# Editing a minibinder against an NAD(P)-binding domain

A phenylalanine sits on a helix beside a β-strand in the site considered here, on an NAD(P)-binding domain-containing protein from Rozella allomycis. The sequence shown may be one domain of that protein. All structures and outcomes below are computed, and none has been measured.

Target sequence: MKTNGLIVNISSLSGIYPFKGAPVYSASKAGIVSFTRALGDYAKKNGIRIACLCPSFAETKLLKGVDKRLYEKYLIPISYVIKALEIALDDRSINGVCLRITPEFKIDVYPKSKL

Starting binder: GPDEPESVVIYIPPDSELASPEALAEAAREQFRLIEQPPAKRGASREEALRLLREKLEEAAKAGKVNIRVDLS

Modelled complex:
């Protein structure tokens, strides 16, 4: 007896577009993106979904000593991340993919098909 | 039951300074364990998941642990 389920992993845009000021952070976030994408079919076989949120923000300690003006424009409000979670919850086709969350209030699916 | 809502698990990975190939591999193995457990025995309702993520992000921002803007709406 299986029920619907969703696993939402929290990563970062730096897992897709590495932040050169924090290469270890970027690598760890890329790992989360990668196993989310790799596990989509396995999750589906088990009657659940898996997705990743990739917001434009970083842990504060990684930005210690970095000029605030260099990263300030990439900060997003919490409501953008919450909206992305709503999309993942409400669109049952979201599985094995990421939602990128950018300062332009653009929430879109990654990876995108190349035609 | 027939009216069970979708069960939601939010995974926030450990502090990036602790990241290593071994820690990433263990995080991936945890994903297998989460997938294989019945979702109804773990996780939150839709409304609880939204509230919990907002609360965790607000707490982290106010404590200075993440750089994200707290909105007032």
């Amino acid at each position: 007896m299986k029920t619907n389920g969703l696993i939402v992993n929290i990563s970062s845009l730096s897992g897709i577009y590495p932040f050169k000021g924090a290469p270890v952070y970027s690598a760890s976030k890329a790992g989360i993106v990668s196993f989310t994408r790799a596990l989509g079919d396995y999750a589906k076989k088990n009657g659940i979904r898996i997705a990743c949120l990739c917001p434009s923000f970083a842990e504060t300690k990684l930005l210690k000593g970095v000029d605030k003006r260099l990263y300030e424009k990439y900060l997003i409000p919490i409501s953008y991340v919450i909206k992305a979670l709503e999309i993942a919850l409400d669109d049952r086709s979201i599985n094995g993919v990421c939602l990128r969350i950018t300062p332009e209030f653009k929430i879109d699916v990654y990876p995108k098909s190349k035609l | 039951g027939p009216d069970e809502p979708e069960s939601v698990v939010i995974y926030i990975p450990p502090d990036s300074e602790l990241a290593s190939p071994e820690a990433l591999a263990e995080a991936a193995r945890e994903q297998f364990r989460l997938i294989e457990q019945p979702p109804a025995k773990r996780g939150a309702s839709r409304e609880e998941a939204l509230r919990l993520l907002r609360e965790k992000l607000e707490e982290a921002a106010k404590a200075g642990k993440v750089n994200i803007r707290v909105d007032l709406s």

In the starting model, the binder's first strand pairs backbone to backbone with the target strand spanning L6 to I10. Its first helix lies against that phenylalanine, F35, and the target's L39 and Y42. Its second helix covers target I78, I82 and L85, and its second strand runs past target A58 and I76. Every edit is to the binder, and each candidate is built from and compared with the best design so far.

## Candidate 1

Q: Binder S16 only grazes the target, while E17 and P39, also in loops, have no lasting contact. What comes of S16->R, E17->Q and P39->K?

A: Predicted binding is essentially unchanged, and the starting design stays. Q17 now meets target Y25, and K39 hydrogen-bonds to the backbone of target G47. Such contacts from loops may be too flexible to add much.

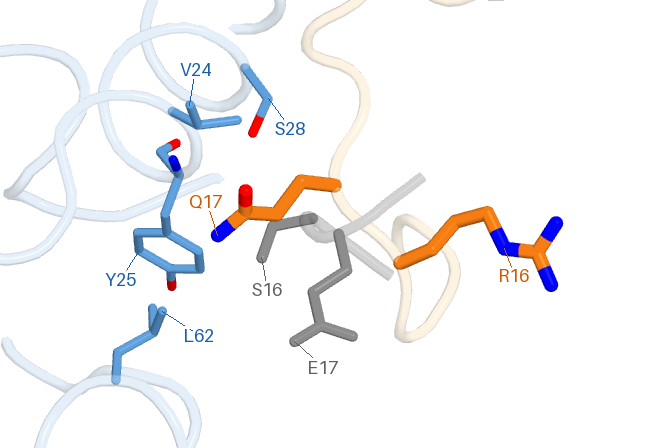
S16->R and E17->Q near target V24, Y25, S28 and L62, with the old binder overlaid on the new pose (old side chains gray, new ones orange, target residues blue). Dashes in these pictures mark polar contacts in a single prediction; the text counts only contacts that most of the models share.

## Candidate 2

Q: Y11, in the binder's first strand, makes backbone hydrogen bonds with target V8 and I10 and rests against N9. How does Y11->N fare?

A: It is predicted to impair binding and is dropped. The asparagine only brushes those residues, and the binder shifts. Tyrosine suits β-strands better than asparagine does, so it probably supports the pairing as well as covering more surface.

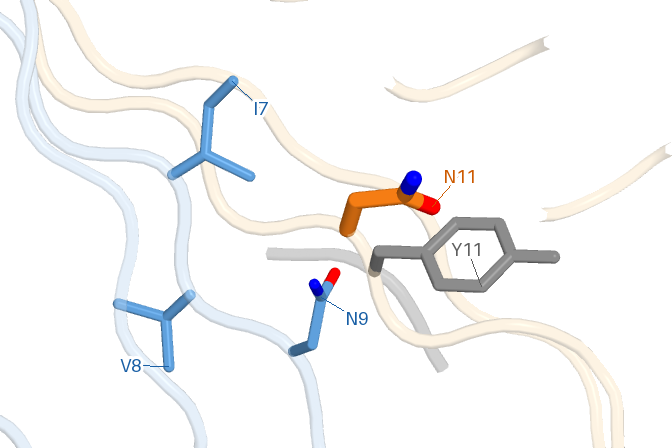
Y11->N beside target I7, V8 and N9.

## Candidate 3

Q: Binder loop residue P5 skims target N4, strand residue S7 pairs with target N4 and L6, and second-helix L57 touches target I78 and V81. What follows from P5->K, S7->E and L57->A?

A: The calculation disfavors the set. None of the new residues holds a contact, the binder moves, and its V9 loses strand pairing. Shortening the leucine plausibly removes useful hydrophobic packing, although any of the edits could contribute.

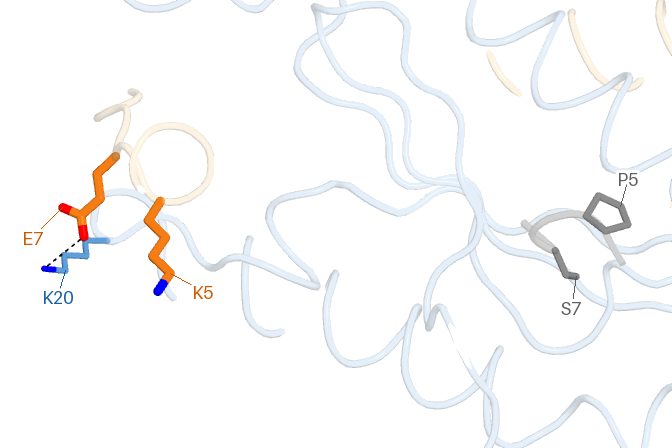
S7->E and P5->K with target K20, the old binder overlaid on the new pose.

## Candidate 4

Q: Binder S7 bonds through its backbone to target N4 and L6. What does S7->T do?

A: The score is about level, so serine stays. Threonine keeps the same bonds, as expected of a strand-friendly residue in a backbone interaction. Binder V66 and N67 lose hydrogen bonds to target T60 at little apparent cost.

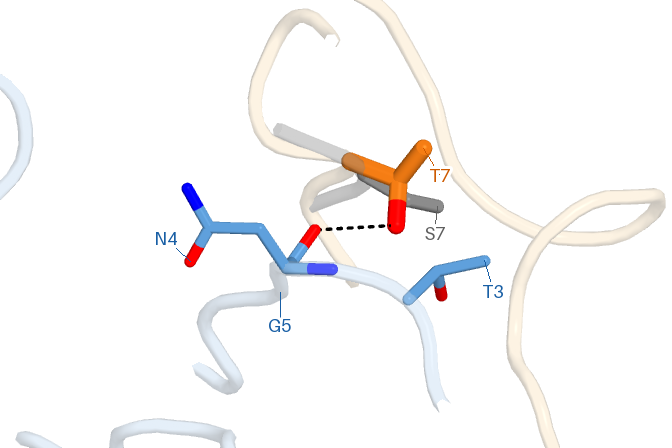
S7->T beside target T3, N4 and G5.

## Candidate 5

Q: In the binder's first strand, V9 pairs with target L6 and V8, and I10 meets the target's own I10. Binder loop residue E17 has no regular partner. How do V9->R, I10->V and E17->A compare?

A: Together they are computed to be unfavorable. R9 and V10 keep those contacts, but the binder shifts and its S7 comes unpaired. A long, charged arginine may fit poorly in these largely nonpolar surroundings, though its effect is not isolated.

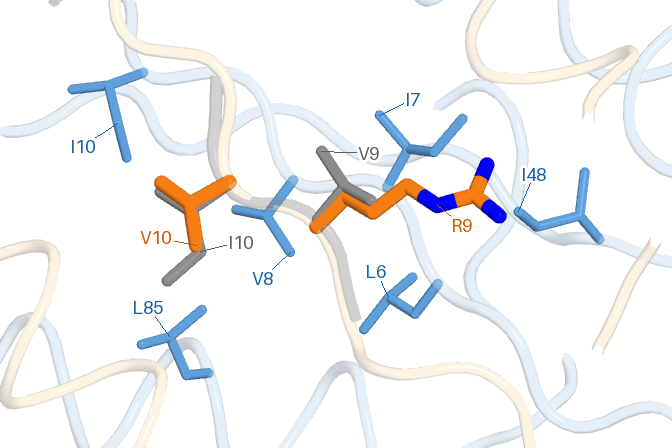
V9->R and I10->V among target L6, I7, V8, I10, I48 and L85.

## Candidate 6

Q: A19, in a binder loop, lies just within reach of target V24 and S28. What is the effect of A19->I?

A: The calculation shows no clear preference, and the edit is not kept. Isoleucine settles against target S28, and binder D71 gains a hydrogen bond to the backbone of target I78. Neither contact brings an evident net gain in this pose.

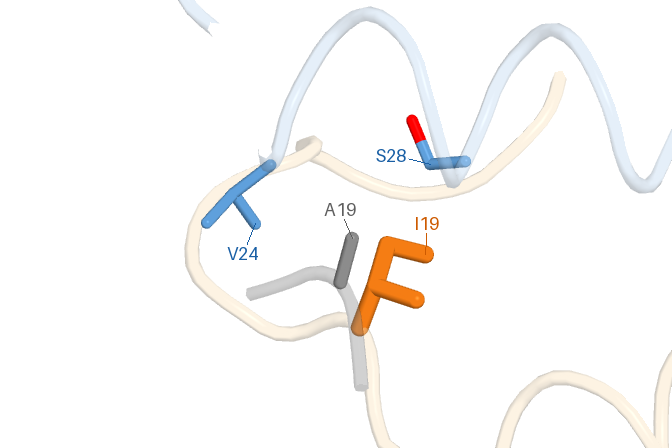
A19->I near target V24 and S28.

## Candidate 7

Q: Binder V9 pairs with the target strand. In the first helix, L24 touches target S28, and E36 hydrogen-bonds to target Y42. What happens with V9->T, L24->A and E36->G?

A: This candidate is inferior by the score. T9 and A24 keep their partners, but G36 all but leaves Y42, and binder L34 loses target I7. Glycine may loosen the helix, and the other edits reduce nonpolar surface, so the cause is uncertain.

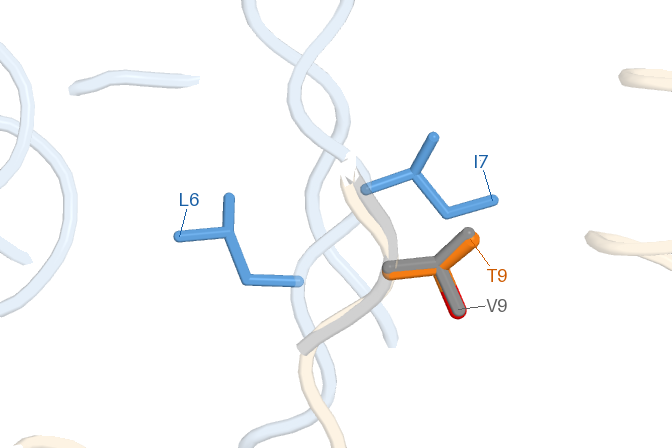
V9->T beside target L6 and I7.

## Candidate 8

Q: Binder A19 grazes target V24 and S28. On the second helix, L53 contacts target I82 and L85, and R54 also touches I82. What results from A19->F, L53->R and R54->N?

A: They are predicted to diminish binding sharply. No reliable placement of the binder emerges, so new contacts cannot be read. One likely cause is the charge that arginine brings to a hydrophobic patch.

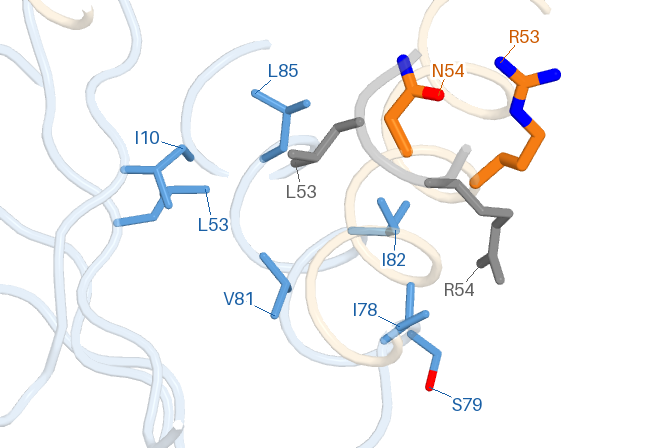
L53->R and R54->N, superimposed on the earlier pose, with the target's I10, L53, I78, S79, V81, I82 and L85.

## Candidate 9

Q: Binder loop residue E6 touches target N4 and forms a salt bridge with R92. Binder S7 pairs with target N4 and L6, and first-helix A28 meets target F35. How do E6->R, S7->T and A28->M fare?

A: They are predicted to improve binding, and this becomes the best design so far. In a shifted pose, R6 makes a backbone bond with target N4, T7 pairs with target L6, and M28 reaches target F35 and L39. Binder D3 takes over the bridge to R92, while binder A27 and Q31 leave F35.

Methionine's longer nonpolar chain may fill the space over the target helix better than alanine. S7->T was neutral alone, which points to the other edits or to the combination.

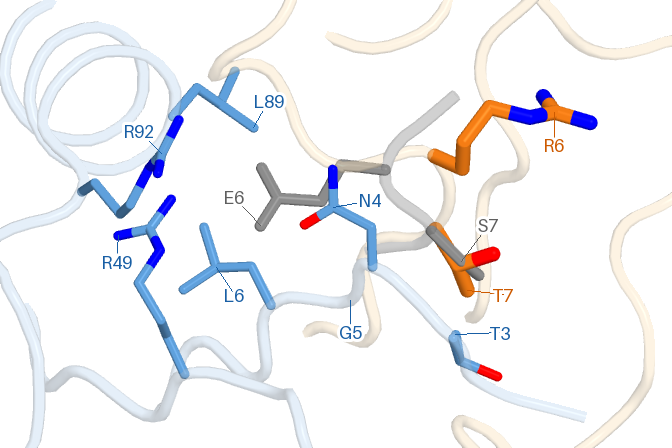
S7->T and E6->R with target T3, N4, G5, L6, R49, L89 and R92.

## Candidate 10

Q: Near the binder's N-terminus, P2 brushes target N4 and R6 bonds to its backbone. Binder L53 rests on target L85. What do P2->K, R6->A and L53->Q bring?

A: The calculation strongly disfavors them and finds no dependable pose. As in candidate 8, a polar residue replaces L53, which suggests a need for hydrophobic character there. Both candidates carry other edits, however.

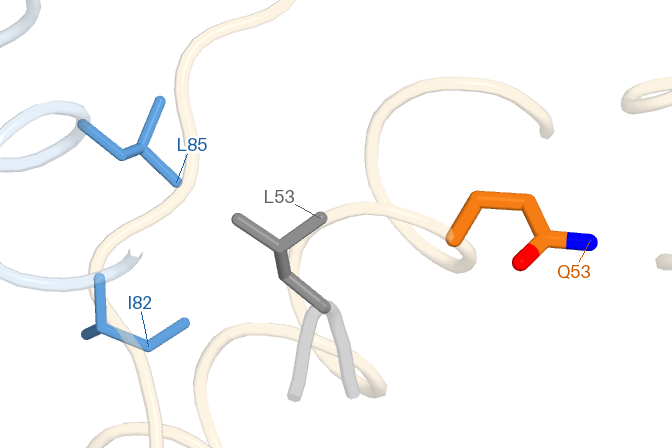
L53->Q, superimposed on the earlier pose, beside target I82 and L85.

## Candidate 11

Q: Binder loop residue S16 has no persistent contact with the target. What does S16->G do?

A: Predicted binding is greatly impaired. Glycine only skims target V24, the pose changes, and binder L18 loses V24 while A19 loses its hydrogen bond to target S28. The serine's own contacts do not explain this, but glycine's flexibility may unsettle the loop that positions its neighbors.

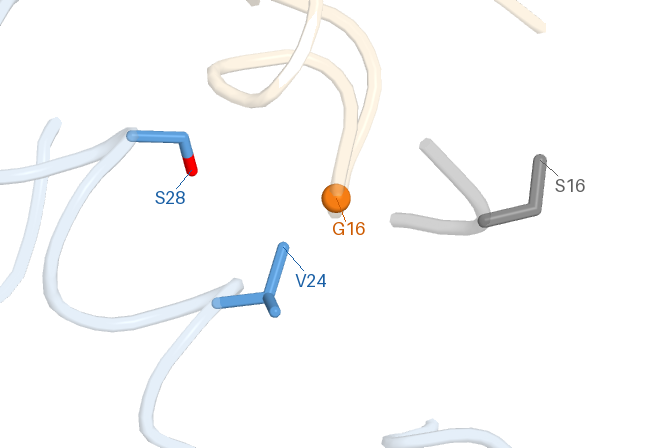
S16->G near target V24 and S28, the old binder overlaid on the new pose.

## Candidate 12

Q: In the binder's loops, P5 nestles against target N4, G5, L6 and L89, P13 touches target I10 and I32, and A19 bonds to target S28. How do P5->T, P13->L and A19->M compare?

A: The result is far inferior by the score. T5 makes a backbone bond to N4 in place of the proline's packing, L13 keeps only I32, and M19 touches S28 without the hydrogen bond. The prolines may supply both stiffness and nonpolar contact, though neither is tested alone.

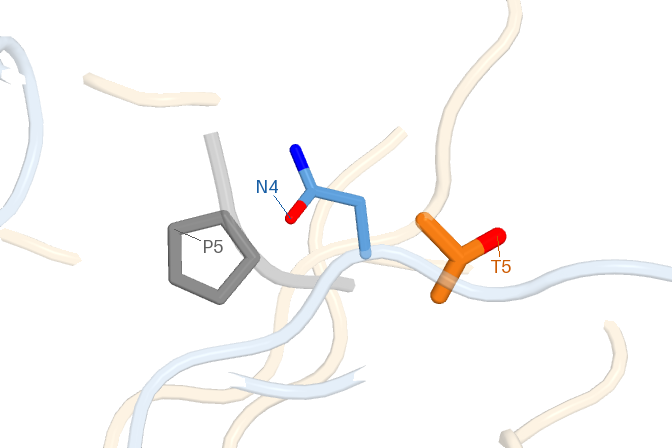
P5->T beside target N4, the old binder overlaid on the new pose.

## Candidate 13

Q: Binder E17 grazes target S28. First-helix Q31 touches target I7 and hydrogen-bonds to N9, and second-helix L50 lies against target I82, L85 and E86. What comes of E17->R, Q31->D and L50->G?

A: The set is computed to be highly unfavorable, with no trustworthy pose. Glycine removes a hydrophobic side chain and tends to weaken helices, while aspartate is charged and perhaps too short to reach N9. Either could account for the loss.

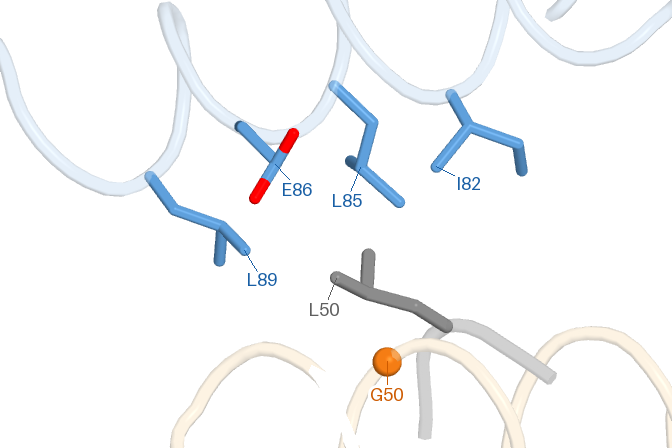
L50->G, superimposed on the earlier pose, with target I82, L85, E86 and L89.

## Candidate 14

Q: Binder Y11 still pairs with target V8 and I10 and leans on N9. How does Y11->N fare in the current design?

A: It is predicted to diminish binding severely. The backbone bonds vanish, leaving a glancing contact with target I10, and binder P13 loses that residue too. With candidate 2, this isolates the edit in two backgrounds and supports the idea that tyrosine secures this end of the strand.

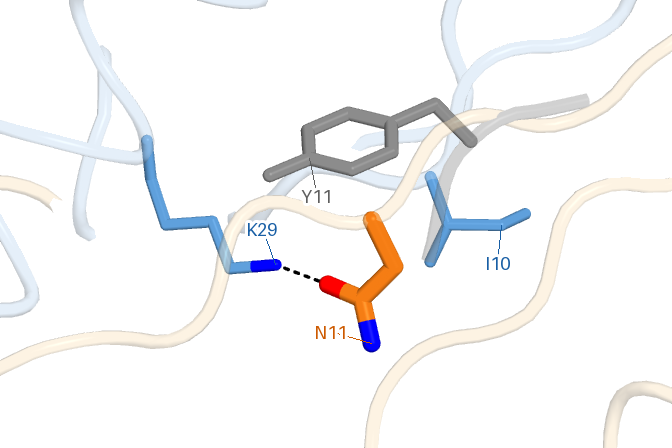
Y11->N with target I10 and K29, the old binder overlaid on the new pose.

## Candidate 15

Q: E36, on the binder's first helix, now only brushes target T3. What is the effect of E36->L?

A: The edit is heavily disfavored by the calculation. Leucine reaches target Y42, but the binder shifts, parting its D3 from target R92 and its P5 from target G5. The new hydrophobic contact may draw the binder into a poorer overall fit.

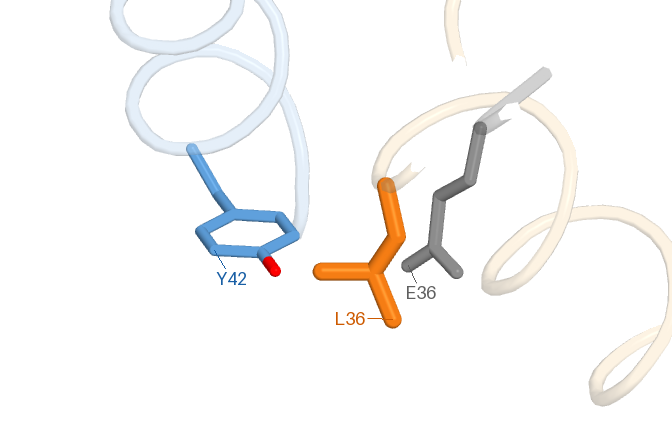
E36->L beside target Y42, the old binder overlaid on the new pose.

## Candidate 16

Q: Binder R6 shares a backbone hydrogen bond with target N4. What follows from R6->P?

A: Binding is predicted to be impaired. Proline touches target N4 and L89, but the hydrogen bond is gone, the pose moves, and binder D3 loses target R92. Proline has no backbone NH and restricts the chain's shape, either of which could disturb the entry into the strand.

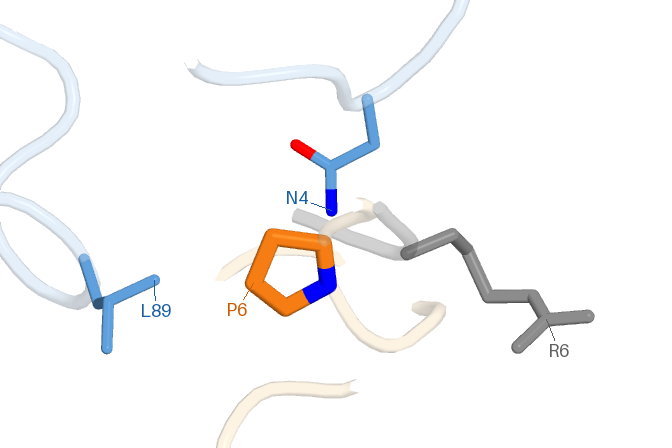
R6->P near target N4 and L89.

## Candidate 17

Q: Binder M28 covers target F35 and L39. On the second helix, R46 forms salt bridges with target E86 and D90, and R54 lies along target S79 and I82. What happens with M28->R, R46->Q and R54->K?

A: By the score this candidate is much inferior, and its placement is unreliable. Glutamine lacks the charge for those salt bridges, and arginine at position 28 would face nonpolar residues. Both are plausible causes that cannot be separated here.

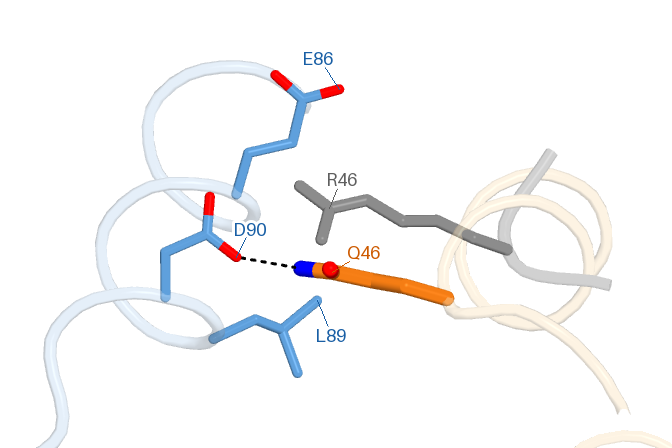
R46->Q with target E86, L89 and D90.

## Candidate 18

Q: Binder A19 now touches target S28 and hydrogen-bonds to it through the backbone. What does A19->I do in this setting?

A: It is predicted to boost binding and is kept. Isoleucine preserves both interactions, and binder E17 gains contact with target Y25. The same edit was neutral in candidate 6, so the pose adopted in candidate 9 may place the loop where a larger, branched side chain is useful.

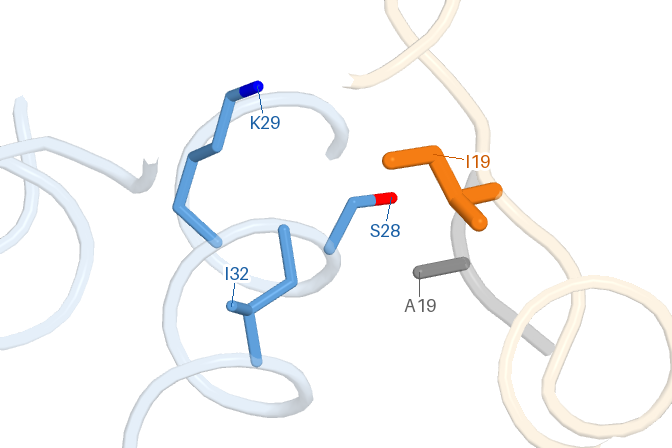
A19->I beside target S28, K29 and I32.

## The final design

The best design overall is candidate 18: GPDEPRTVVIYIPPDSELISPEALAEAMREQFRLIEQPPAKRGASREEALRLLREKLEEAAKAGKVNIRVDLS

It carries E6->R, S7->T, A19->I and A28->M. It is far superior to the start by the score, and its interface is predicted with confidence.

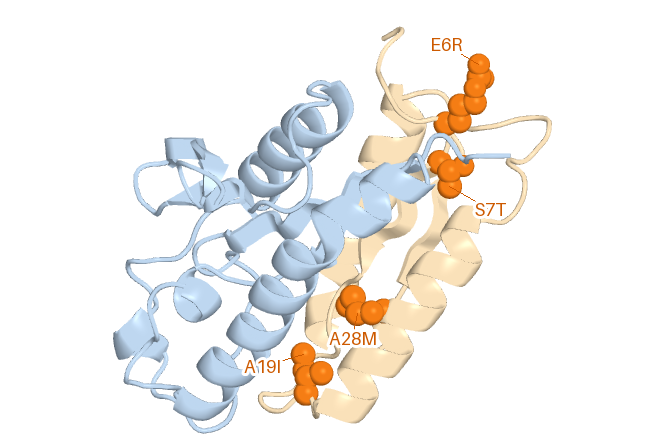
The final complex, with the target pale blue, the binder pale orange and side chains that differ from the start as orange spheres.

## What this target wants from a binder

The predictions favor a binder strand that pairs with the target from N4 to I10, here through R6, T7, V9 and Y11. Strand-forming side chains suit the body of this stretch, with the clearest evidence for tyrosine over asparagine at binder position 11.

Around the strand, they favor nonpolar side chains: binder M28 on target F35, F32 on target L39 and Y42, and L50, L53 and L57 along the target helix bearing I78, I82 and L85. Polar partners complete the modelled interface, with binder Q31 bonding to target N9, D3 to target R92, and R46 to target E86 and D90. Support for these positions comes from contacts and grouped edits, so their individual worth is uncertain. Isoleucine at binder position 19, against target S28, is favored once the edits of candidate 9 are present.

Single edits argue against proline at binder position 6, asparagine at 11, glycine at 16 and leucine at 36. More tentatively, the predictions disfavor shrinking the second helix's contacting leucines, making them polar, or replacing binder P5 and P13. They tend to prefer preserving the strand pairing and loop shape to gaining a new contact at their expense.